# Mutating a nanobody against the bacterial chaperone Skp

Target, Skp: MKNKISLFLMLMLVAGASHAELKIGFVNVAKVLEKAPQAAKAKTRLETEFSPRDKALVSQQKEIKSMEDRLTKDSAVMGEEERSRMEKDLLDKKRDAVRAQQEFSEDFNMRRNEELGNLQKRIVEAVRALAKEESFDLLLTDGVIYANDAIDVTSRVQQKLETLSQ

Starting nanobody, numbered sequentially along the chain: QVQLQESGGGLVQAGGSLRLSCAASGSISSVRRMGWYRQAPGKQRELVAVISGGSTYYADSVKGRFTISRDNAKNTVYLQMDSLRPEDTAVYYCNAFDDSDPFNEYWGQGTQVTVSS

Co-folded model of the target and the binder:
Amino acid sequence: MKNKISLFLMLMLVAGASHAELKIGFVNVAKVLEKAPQAAKAKTRLETEFSPRDKALVSQQKEIKSMEDRLTKDSAVMGEEERSRMEKDLLDKKRDAVRAQQEFSEDFNMRRNEELGNLQKRIVEAVRALAKEESFDLLLTDGVIYANDAIDVTSRVQQKLETLSQ
Amino acid sequence: QVQLQESGGGLVQAGGSLRLSCAASGSISSVRRMGWYRQAPGKQRELVAVISGGSTYYADSVKGRFTISRDNAKNTVYLQMDSLRPEDTAVYYCNAFDDSDPFNEYWGQGTQVTVSS
């Protein structure tokens, strides 16, 4: 009787032990991106790369404004030929400004998208490293309405990402 | 951050007119460059008009027909579109650059303009 009861208890314990629970976590990727040192570095690279072109655009717009103001103030005392030349030059400079603004926006968007793609790769690396180290079965990000603090690993992904950016 | 909300799109017959509006909100005190882009189906997004510091600039395709203006009291930029043509059919996007951080480019969600022949 005692040996049969002890065997049933051992079988029930073994059966219970065969039910491994899934370890599931939640990552708020938007919050990771906001605080990532790699994001700050990417912003600095873009600023360094595009600052000279932005300053050229601003200077071009200031020159155009100066020409417009002069035409408004002094057109009545200009010779007809001088006024006509300045009006044509102003139109040509405005066309150049439209072209330069378009090219700047296209180039900046392309470079920003490249930097975002690189940042996404680094976040995936950090998430995968965390998942392996802490034996997560699944890490979710989008479409999560509620996650308690125990399964929210956002700050740990941030820490992992900071380590990888050394 | 700057939020942009477009309105005023719709369906119009060729030769007609529309006025697009773009209301800006948020951290707008340093936003001096605003403009309109458009994207027709199967084409790249193109610059239509820009207003910066009171100066206005237009793409050749719309010059003389479109007018950009800004109401600083309402923080709203307008695109008056006259003598509309079927080739003006596109999604029109409001755009802004923050002069305090000129690498923060902001976009509205777009408004559809359809010009029937």
């Amino acid at each position: 009787m005692k040996n049969k009861i002890s065997l049933f208890l051992m079988l029930m314990l073994v059966a219970g032990a065969s039910h491994a629970e899934l370890k599931i976590g939640f990552v708020n990727v938007a919050k990771v991106l906001e605080k990532a040192p790699q994001a700050a570095k990417a912003k600095t690279r873009l600023e360094t790369e595009f600052s000279p072109r932005d300053k050229a655009l601003v200077s071009q717009q200031k020159e155009i404004k100066s020409m417009e103001d002069r035409l408004t103030k002094d057109s009545a005392v200009m010779g007809e030929e001088e006024r006509s030349r300045m009006e044509k030059d102003l139109l040509d400079k405005k066309r150049d400004a439209v072209r330069a603004q378009q090219e700047f926006s296209e180039d900046f968007n392309m470079r920003r998208n490249e930097e975002l793609g690189n940042l996404q790769k680094r976040i995936v690396e950090a998430v995968r490293a965390l998942a392996k180290e802490e034996s997560f079965d699944l890490l979710l990000t989008d479409g999560v309405i509620y996650a308690n603090d125990a399964i929210d690993v956002t700050s740990r992904v941030q820490q992992k990402l900071e380590t990888l950016s050394q | 951050q700057v939020q942009l909300q477009e309105s005023g799109g719709g369906l119009v017959q060729a030769g007609g007119s529309l006025r697009l509006s773009c209301a800006a909100s948020g951290s707008i005190s340093s936003v001096r460059r605003m403009g309109w882009y458009r994207q027709a189906p199967g084409k790249q997004r193109e610059l239509v008009a820009v207003i910066s510091g009171g100066s206005t600039y237009y793409a050749d395709s719309v010059k003389g027909r479109f007018t950009i203006s800004r109401d600083n009291a309402k923080n709203t930029v307008y695109l008056q579109m006259d003598s509309l043509r079927p080739e003006d059919t596109a999604v029109y996007y409001c755009n802004a650059f923050d002069d305090s951080d000129p690498f923060n480019e902001y976009w509205g969600q777009g408004t559809q303009v359809t010009v029937s022949s």

Every structure and binding effect described here was predicted by computation, not measured.

## Round 1: S55L and F97G

In the starting design, the first template, Ser55 in CDR2 hydrogen-bonded to Skp Glu68, and Phe97 in CDR3 packed against Skp Phe104. With S55L and F97G, the nanobody was a much poorer predicted binder.

No reliable complex emerged. Leucine lacks a hydroxyl and glycine has no side chain, so either lost contact could have mattered.

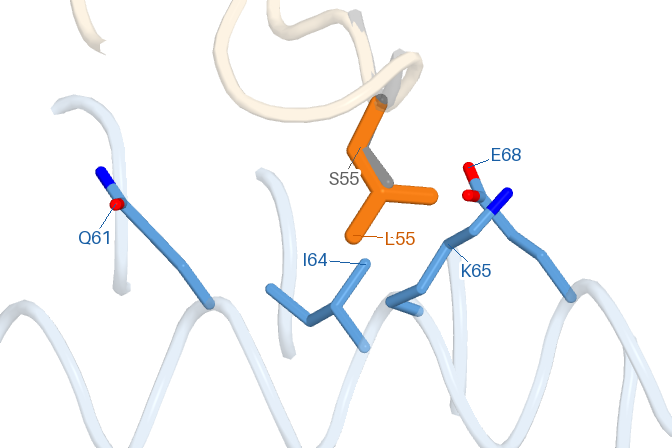
S55L overlaid on the template's pose near Skp Gln61, Ile64, Lys65 and Glu68, with the old side chain gray, the new one orange and target residues blue. Each close-up shows one of several predicted models, with close polar atoms joined by dashes; the text goes by what most predictions agree on, which may be fewer bonds.

## Round 2: T56K and A59F

Both mutations lay in CDR2, where Thr56 made a backbone hydrogen bond with Skp Lys94 and Ala59 grazed Skp Val98. The result was a far poorer predicted binder.

Its position on Skp could not be modelled with confidence. Possibly the new lysine repelled Skp Lys94, or the phenylalanine lacked room.

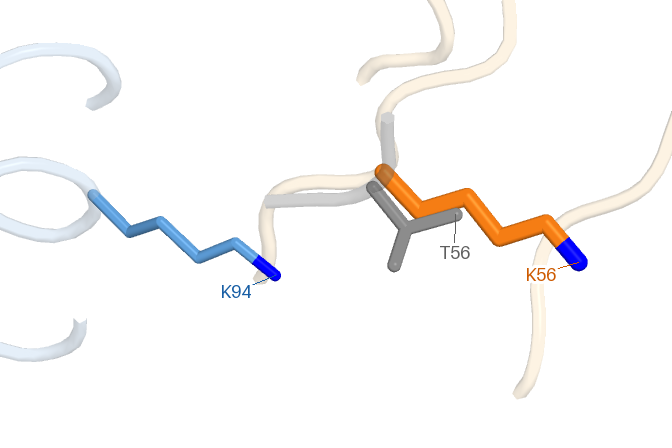
T56K beside Skp Lys94.

## Round 3: S55H and T56W

Rings replaced the two small CDR2 residues that bonded to Skp Glu68 and Lys94. This variant was a much poorer predicted binder than the template.

It had no dependable pose, perhaps because the loop could not accommodate the added bulk.

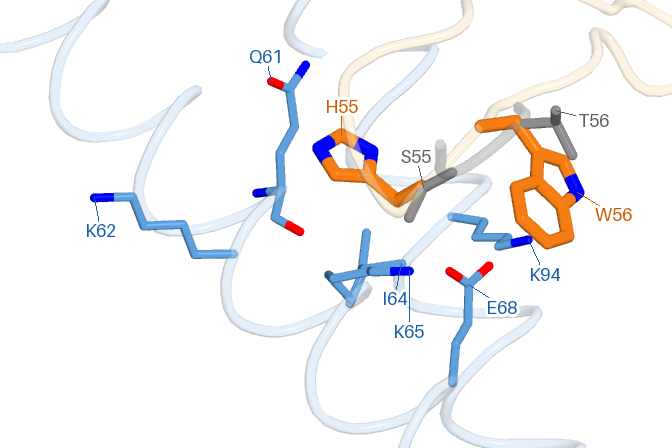
S55H and T56W overlaid on the template's pose near Skp Gln61, Lys65, Glu68 and Lys94.

## Round 4: S55R and Y57R

Arginines replaced Ser55, the partner of Skp Glu68, and Tyr57, which lay against Skp Ile64, Lys94, Ala97 and Val98. They produced a far poorer predicted binder.

The binding mode was unresolved. Although arginine can pair with glutamate, extra positive charge may have been unwelcome near Skp Lys94 and its largely nonpolar surroundings.

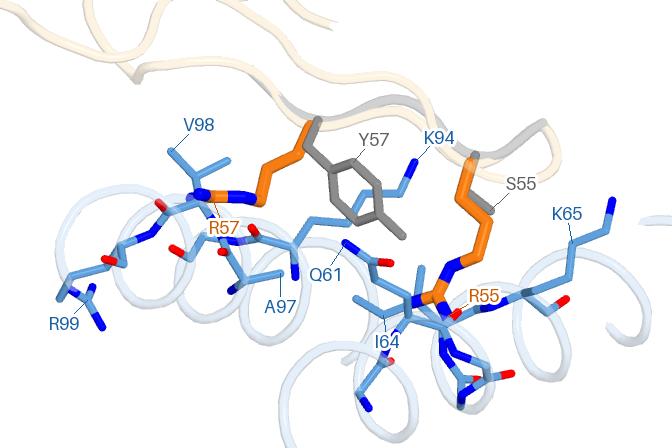
S55R and Y57R overlaid on the template's pose near Skp Gln61, Ile64, Lys94 and Val98.

## Round 5: Y57L and D99W

Leucine took Tyr57's place on that same patch, while tryptophan replaced Asp99, a CDR3 residue without a stable contact. The variant was a better predicted binder and became the template.

Leu57 packed against Skp Gln61 and Ala97. Trp99 covered Skp Glu47, Phe50, Ser51 and Asp54, also hydrogen-bonding to Asp54, and the nanobody's Phe97 reached Skp Phe108. The added packing plausibly outweighed the loss of the CDR2 bonds to Skp Glu68 and Lys94.

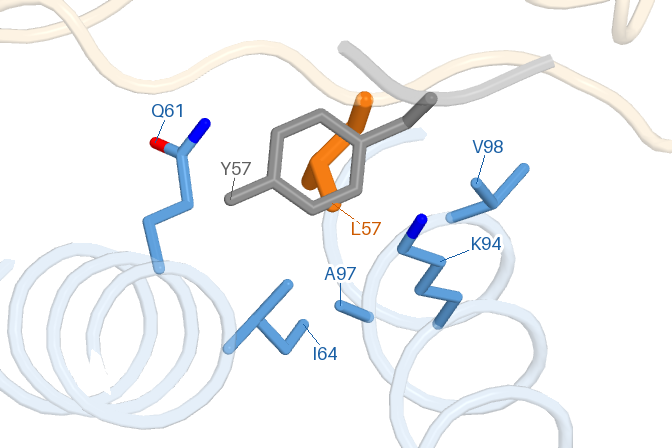
Y57L among Skp Gln61, Ile64, Lys94, Ala97 and Val98.

## Round 6: F97I and S100F

In the new template's CDR3, Phe97 rested on Skp Phe104 and Phe108, and Ser100 brushed Skp Lys43. Mutating both gave a much poorer predicted binder.

No credible pose was found. A branched isoleucine may have fitted badly, or the ring at 100 may have disturbed the loop.

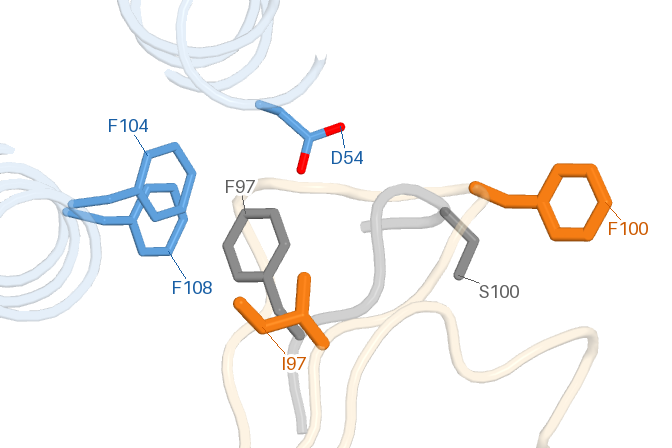
F97I and S100F overlaid on the template's pose near Skp Asp54, Phe104 and Phe108.

## Round 7: P102D and E105T

Pro102 of CDR3 packed against Skp Lys43. Nearby Glu105 hydrogen-bonded to Skp Ser105, touched Skp Phe108 and made a backbone bond with Skp Arg112. The double mutant was a better predicted binder, and both mutations were carried forward.

Asp102 formed a salt bridge with Skp Lys43, while Thr105 kept the Phe108 and Arg112 contacts. The nanobody's Phe103 took over Skp Glu47, Phe50 and Ser51 from Trp99. The charge pair, the rearranged loop or both may have helped.

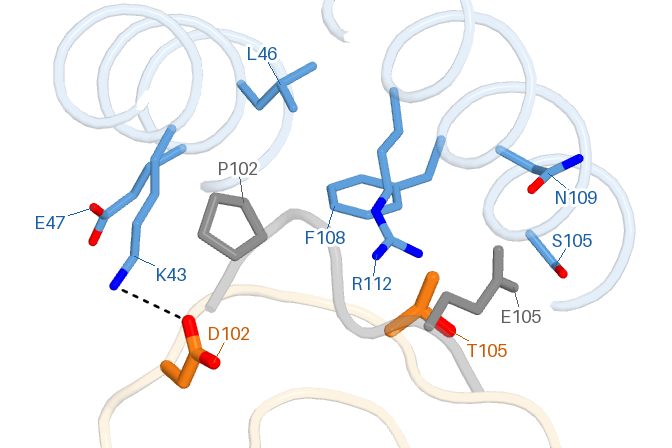
P102D and E105T with Skp Lys43, Ser105, Phe108 and Arg112.

## Round 8: R33I and D102V

Arg33 in CDR1 formed a salt bridge with Skp Asp54 and a hydrogen bond with Skp Gln101, while Asp102 paired with Skp Lys43. Making both nonpolar yielded a poorer predicted binder.

Ile33 only skimmed Skp Gln101, and Val102 packed against Skp Lys43 and Phe108. That packing probably could not repay the lost salt bridges.

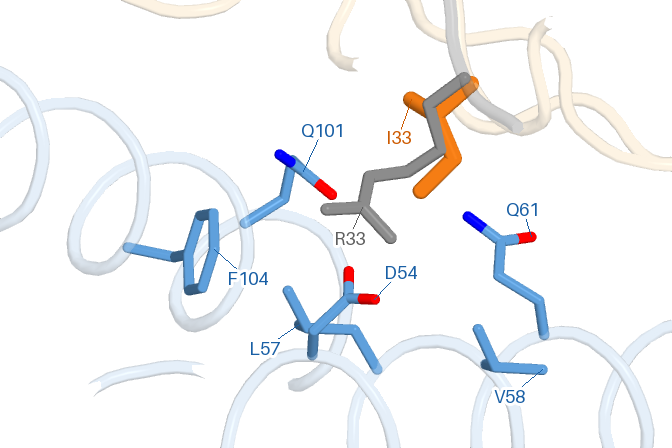
R33I near Skp Asp54, Gln61 and Gln101.

## Round 9: D101P and D102V

These adjacent CDR3 aspartates faced Skp Lys43, Asp101 in slight contact and Asp102 in a salt bridge. Their replacement left a poorer predicted binder.

The nanobody shifted. Pro101 packed against Skp Ala42 and Lys43 and made a backbone bond with Skp Arg112, while Val102 grazed Skp Leu33. The nanobody's Phe103 left Skp Glu47 and Phe50, as it had in round 8, suggesting that the shared D102V unsettled the loop.

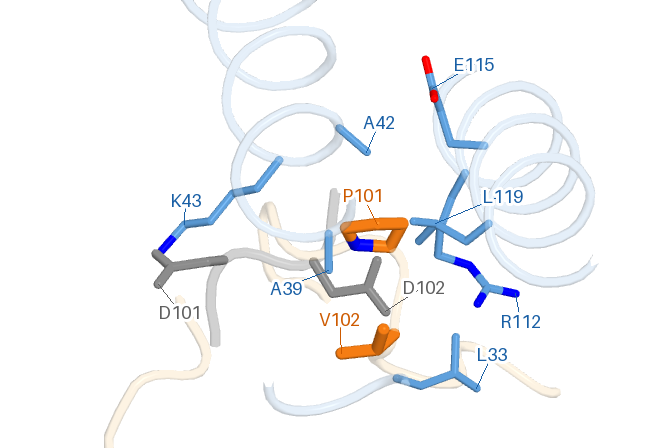
D101P and D102V near Skp Leu33, Ala42, Lys43 and Arg112, with the old binder overlaid on the new pose.

## Round 10: D98T and N104D

Within CDR3, Asp98 sat close to the like charge of Skp Asp54, and Asn104 hydrogen-bonded to Skp Arg112. A better predicted binder resulted, and it became the template.

Thr98 made no lasting contact, but the unfavorable charge pairing was gone, and Asp104 formed a salt bridge with Skp Arg112. The nanobody's Arg32, Tyr37 and Trp107 gained contacts with Skp Asp54, Gln101 and Asn109, respectively. Better charge matching was the likely reason, though neither mutation was tested alone.

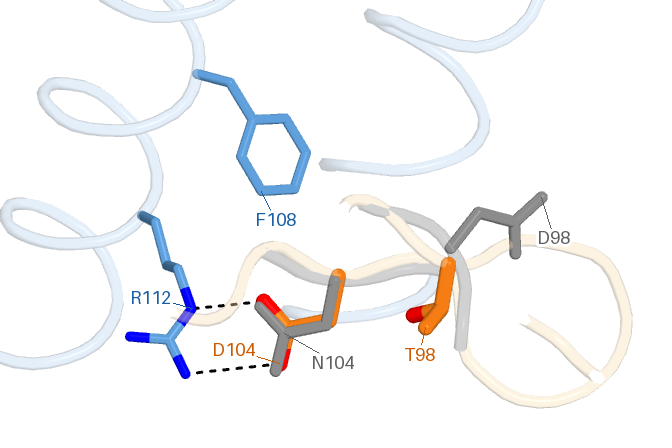
D98T and N104D with Skp Phe108 and Arg112.

## Round 11: S55R and L57A

By now CDR2's Ser55 packed against Skp Gln61, and Leu57 against Skp Gln61, Lys94 and Ala97. The mutant was a far poorer predicted binder.

It could not be placed reliably, like every variant that enlarged Ser55. Crowding there was plausible, but alanine also removed most of the side chain at 57.

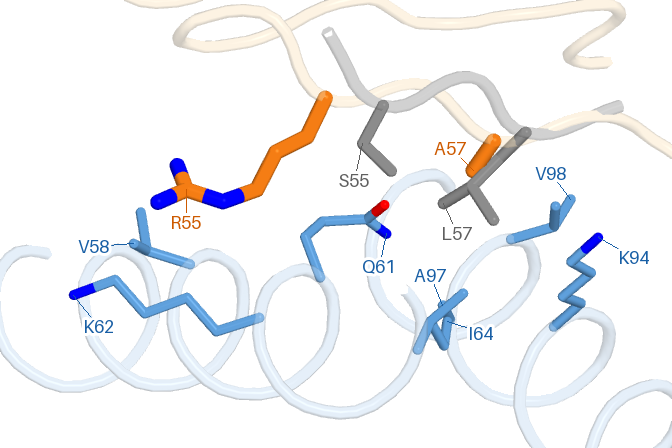
S55R and L57A near Skp Gln61, Lys94 and Ala97.

## Round 12: Y58R and F97M

Tyr58 in CDR2 lightly touched Skp Val98, while Phe97 spanned Skp Phe104 and Phe108. Together the mutations made a poorer predicted binder.

Arg58 remained peripheral, and Met97 reached only Skp Phe104. The nanobody's Arg32 also lost contact with Skp Val58. Thinner packing may have outweighed a new salt bridge from Asp104 to Skp Lys43.

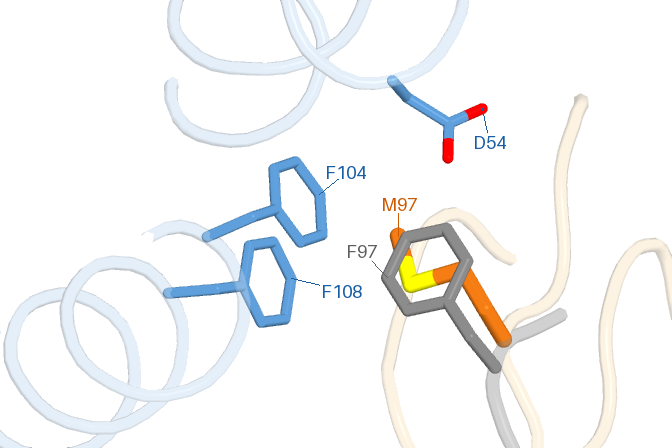
F97M near Skp Asp54, Phe104 and Phe108.

## Round 13: L57D and F97V

Leu57 lay on Skp Gln61, Lys94 and Ala97, and Phe97 on the two Skp phenylalanines. Changing both gave a much poorer predicted binder.

The nanobody adopted a different pose, with Asp57 salt-bridged to Skp Lys62 and Val97 out of steady contact. An isolated charge pair apparently could not replace the original packing.

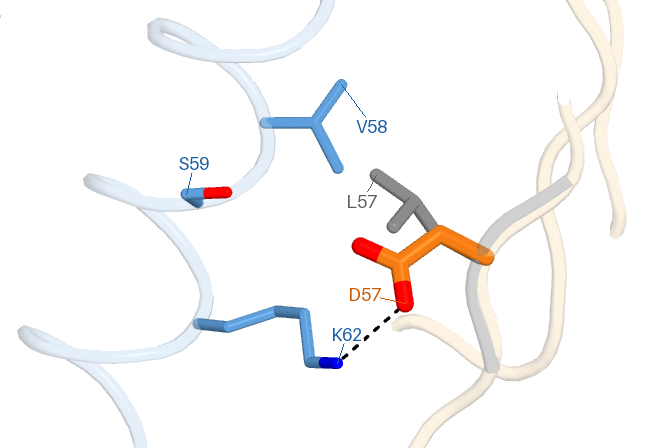
L57D near Skp Val58, Ser59 and Lys62, with the old binder overlaid on the new pose.

## Round 14: F97N and S100R

Asparagine replaced Phe97 beside Skp Phe104 and Phe108, and arginine replaced Ser100, which just reached Skp Glu47. The variant was about as good a predicted binder as the template, which was retained.

Asn97 barely met Skp Phe104, and Arg100 made no salt bridge. The contacts did not explain this tolerance, but it suggested that a ring at 97 was not indispensable.

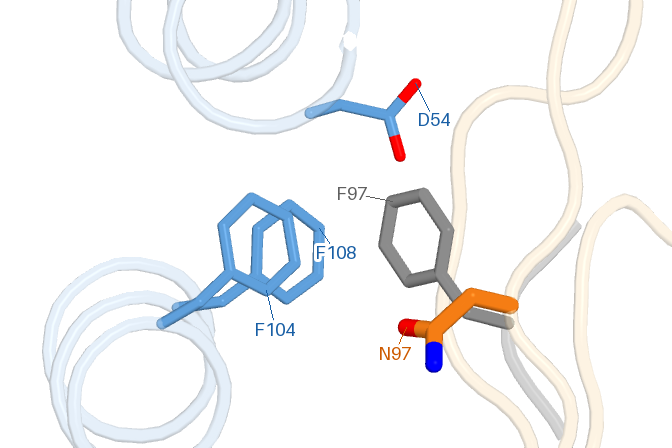
F97N near Skp Asp54, Phe104 and Phe108.

## Round 15: R33K and Y58V

Arg33 engaged Skp Asp54 and Gln101, and Tyr58 grazed Skp Val98. With lysine and valine in their places, the nanobody was a poorer predicted binder.

Both new residues kept those contacts. However, the nanobody's Arg32 lost its packing on Skp Asp54 and Val58, and its Phe103 left Asp54, so the cost may have been indirect.

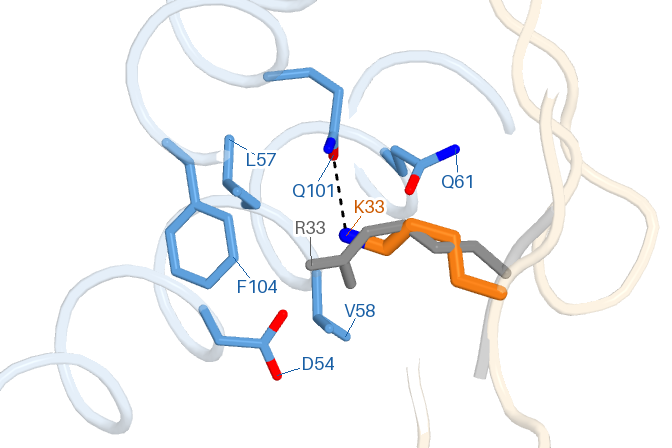
R33K near Skp Asp54 and Gln101.

## Round 16: S100T and F103L

In CDR3, Ser100 brushed Skp Glu47, whereas Phe103 nestled among Skp Glu47, Phe50, Ser51, Asp54 and Phe108. This pair of mutations led to a poorer predicted binder.

Thr100 stayed marginal. Leu103 packed against Skp Lys43, Leu46, Glu47 and Phe108, leaving Phe50, Ser51 and Asp54 to the nanobody's Trp99. Leucine probably filled the site less well than a flat ring.

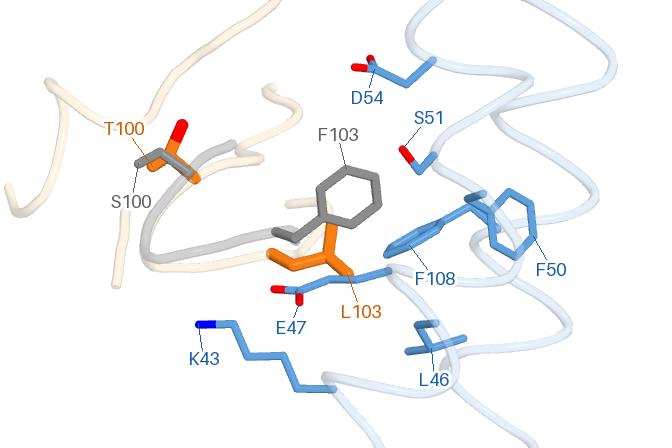
S100T and F103L among Skp Lys43, Glu47, Phe50 and Phe108.

## Round 17: L57N and D102P

Leu57 packed against Skp Gln61, Lys94 and Ala97, while Asp102 no longer held a steady contact. The variant proved a poorer predicted binder.

Asn57 hydrogen-bonded to the backbone of Skp Lys94 and touched Lys94 and Val98, and Pro102 rested on Skp Lys43. The nanobody's Phe103 again left Skp Glu47 and Phe50, hinting that Asp102 helped to shape the loop.

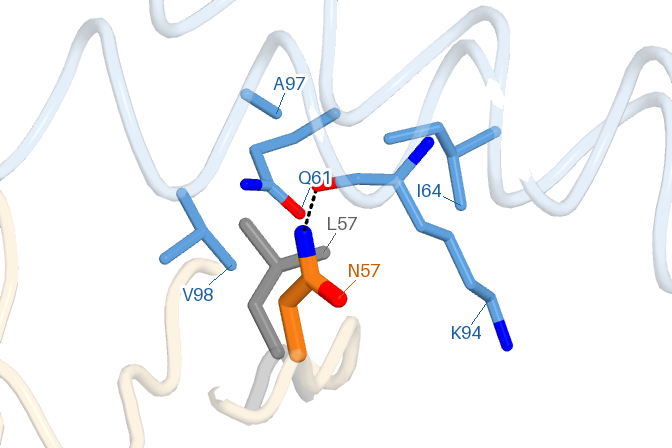
L57N among Skp Gln61, Lys94, Ala97 and Val98.

## What the predictions favor against Skp

The round 10 template was best overall, a far better predicted binder than the start, with a confidently modelled interface. It carried Y57L, D98T, D99W, P102D, N104D and E105T.

Final nanobody: QVQLQESGGGLVQAGGSLRLSCAASGSISSVRRMGWYRQAPGKQRELVAVISGGSTLYADSVKGRFTISRDNAKNTVYLQMDSLRPEDTAVYYCNAFTWSDDFDTYWGQGTQVTVSS

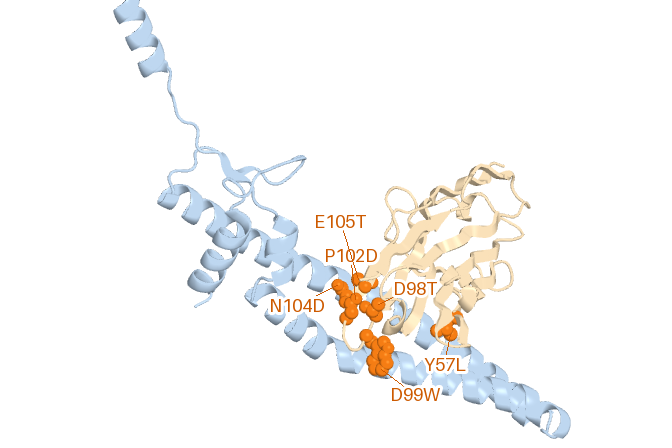
The final complex, with Skp pale blue, the nanobody pale orange and the mutated side chains as orange spheres.

Because mutations came in pairs, individual preferences remain inferences. On this helical surface, the predictions favor an aromatic residue at nanobody position 103, against Skp Phe50 and Phe108, and a hydrophobic one such as leucine at 57, against Skp Gln61, Lys94 and Ala97. Phe97 adds packing, though asparagine was tolerated alongside S100R. Trp99 arrived with an improvement but held no steady contact in the end.

They also favor matched charges: arginines at nanobody positions 32 and 33 for Skp Asp54, a neutral residue at 98, aspartate at 104 for Skp Arg112, and aspartate at 102, possibly for loop shape. The unmutated framework contributes through Tyr37, Arg45, Leu47 and Trp107 along Skp Val98 to Asn109, while the nanobody's Asp60 pairs with Skp Arg95.

The predictions disfavor larger side chains at nanobody positions 55 and 56, charged or very small ones at 57, and exchanging salt bridges for nonpolar contacts.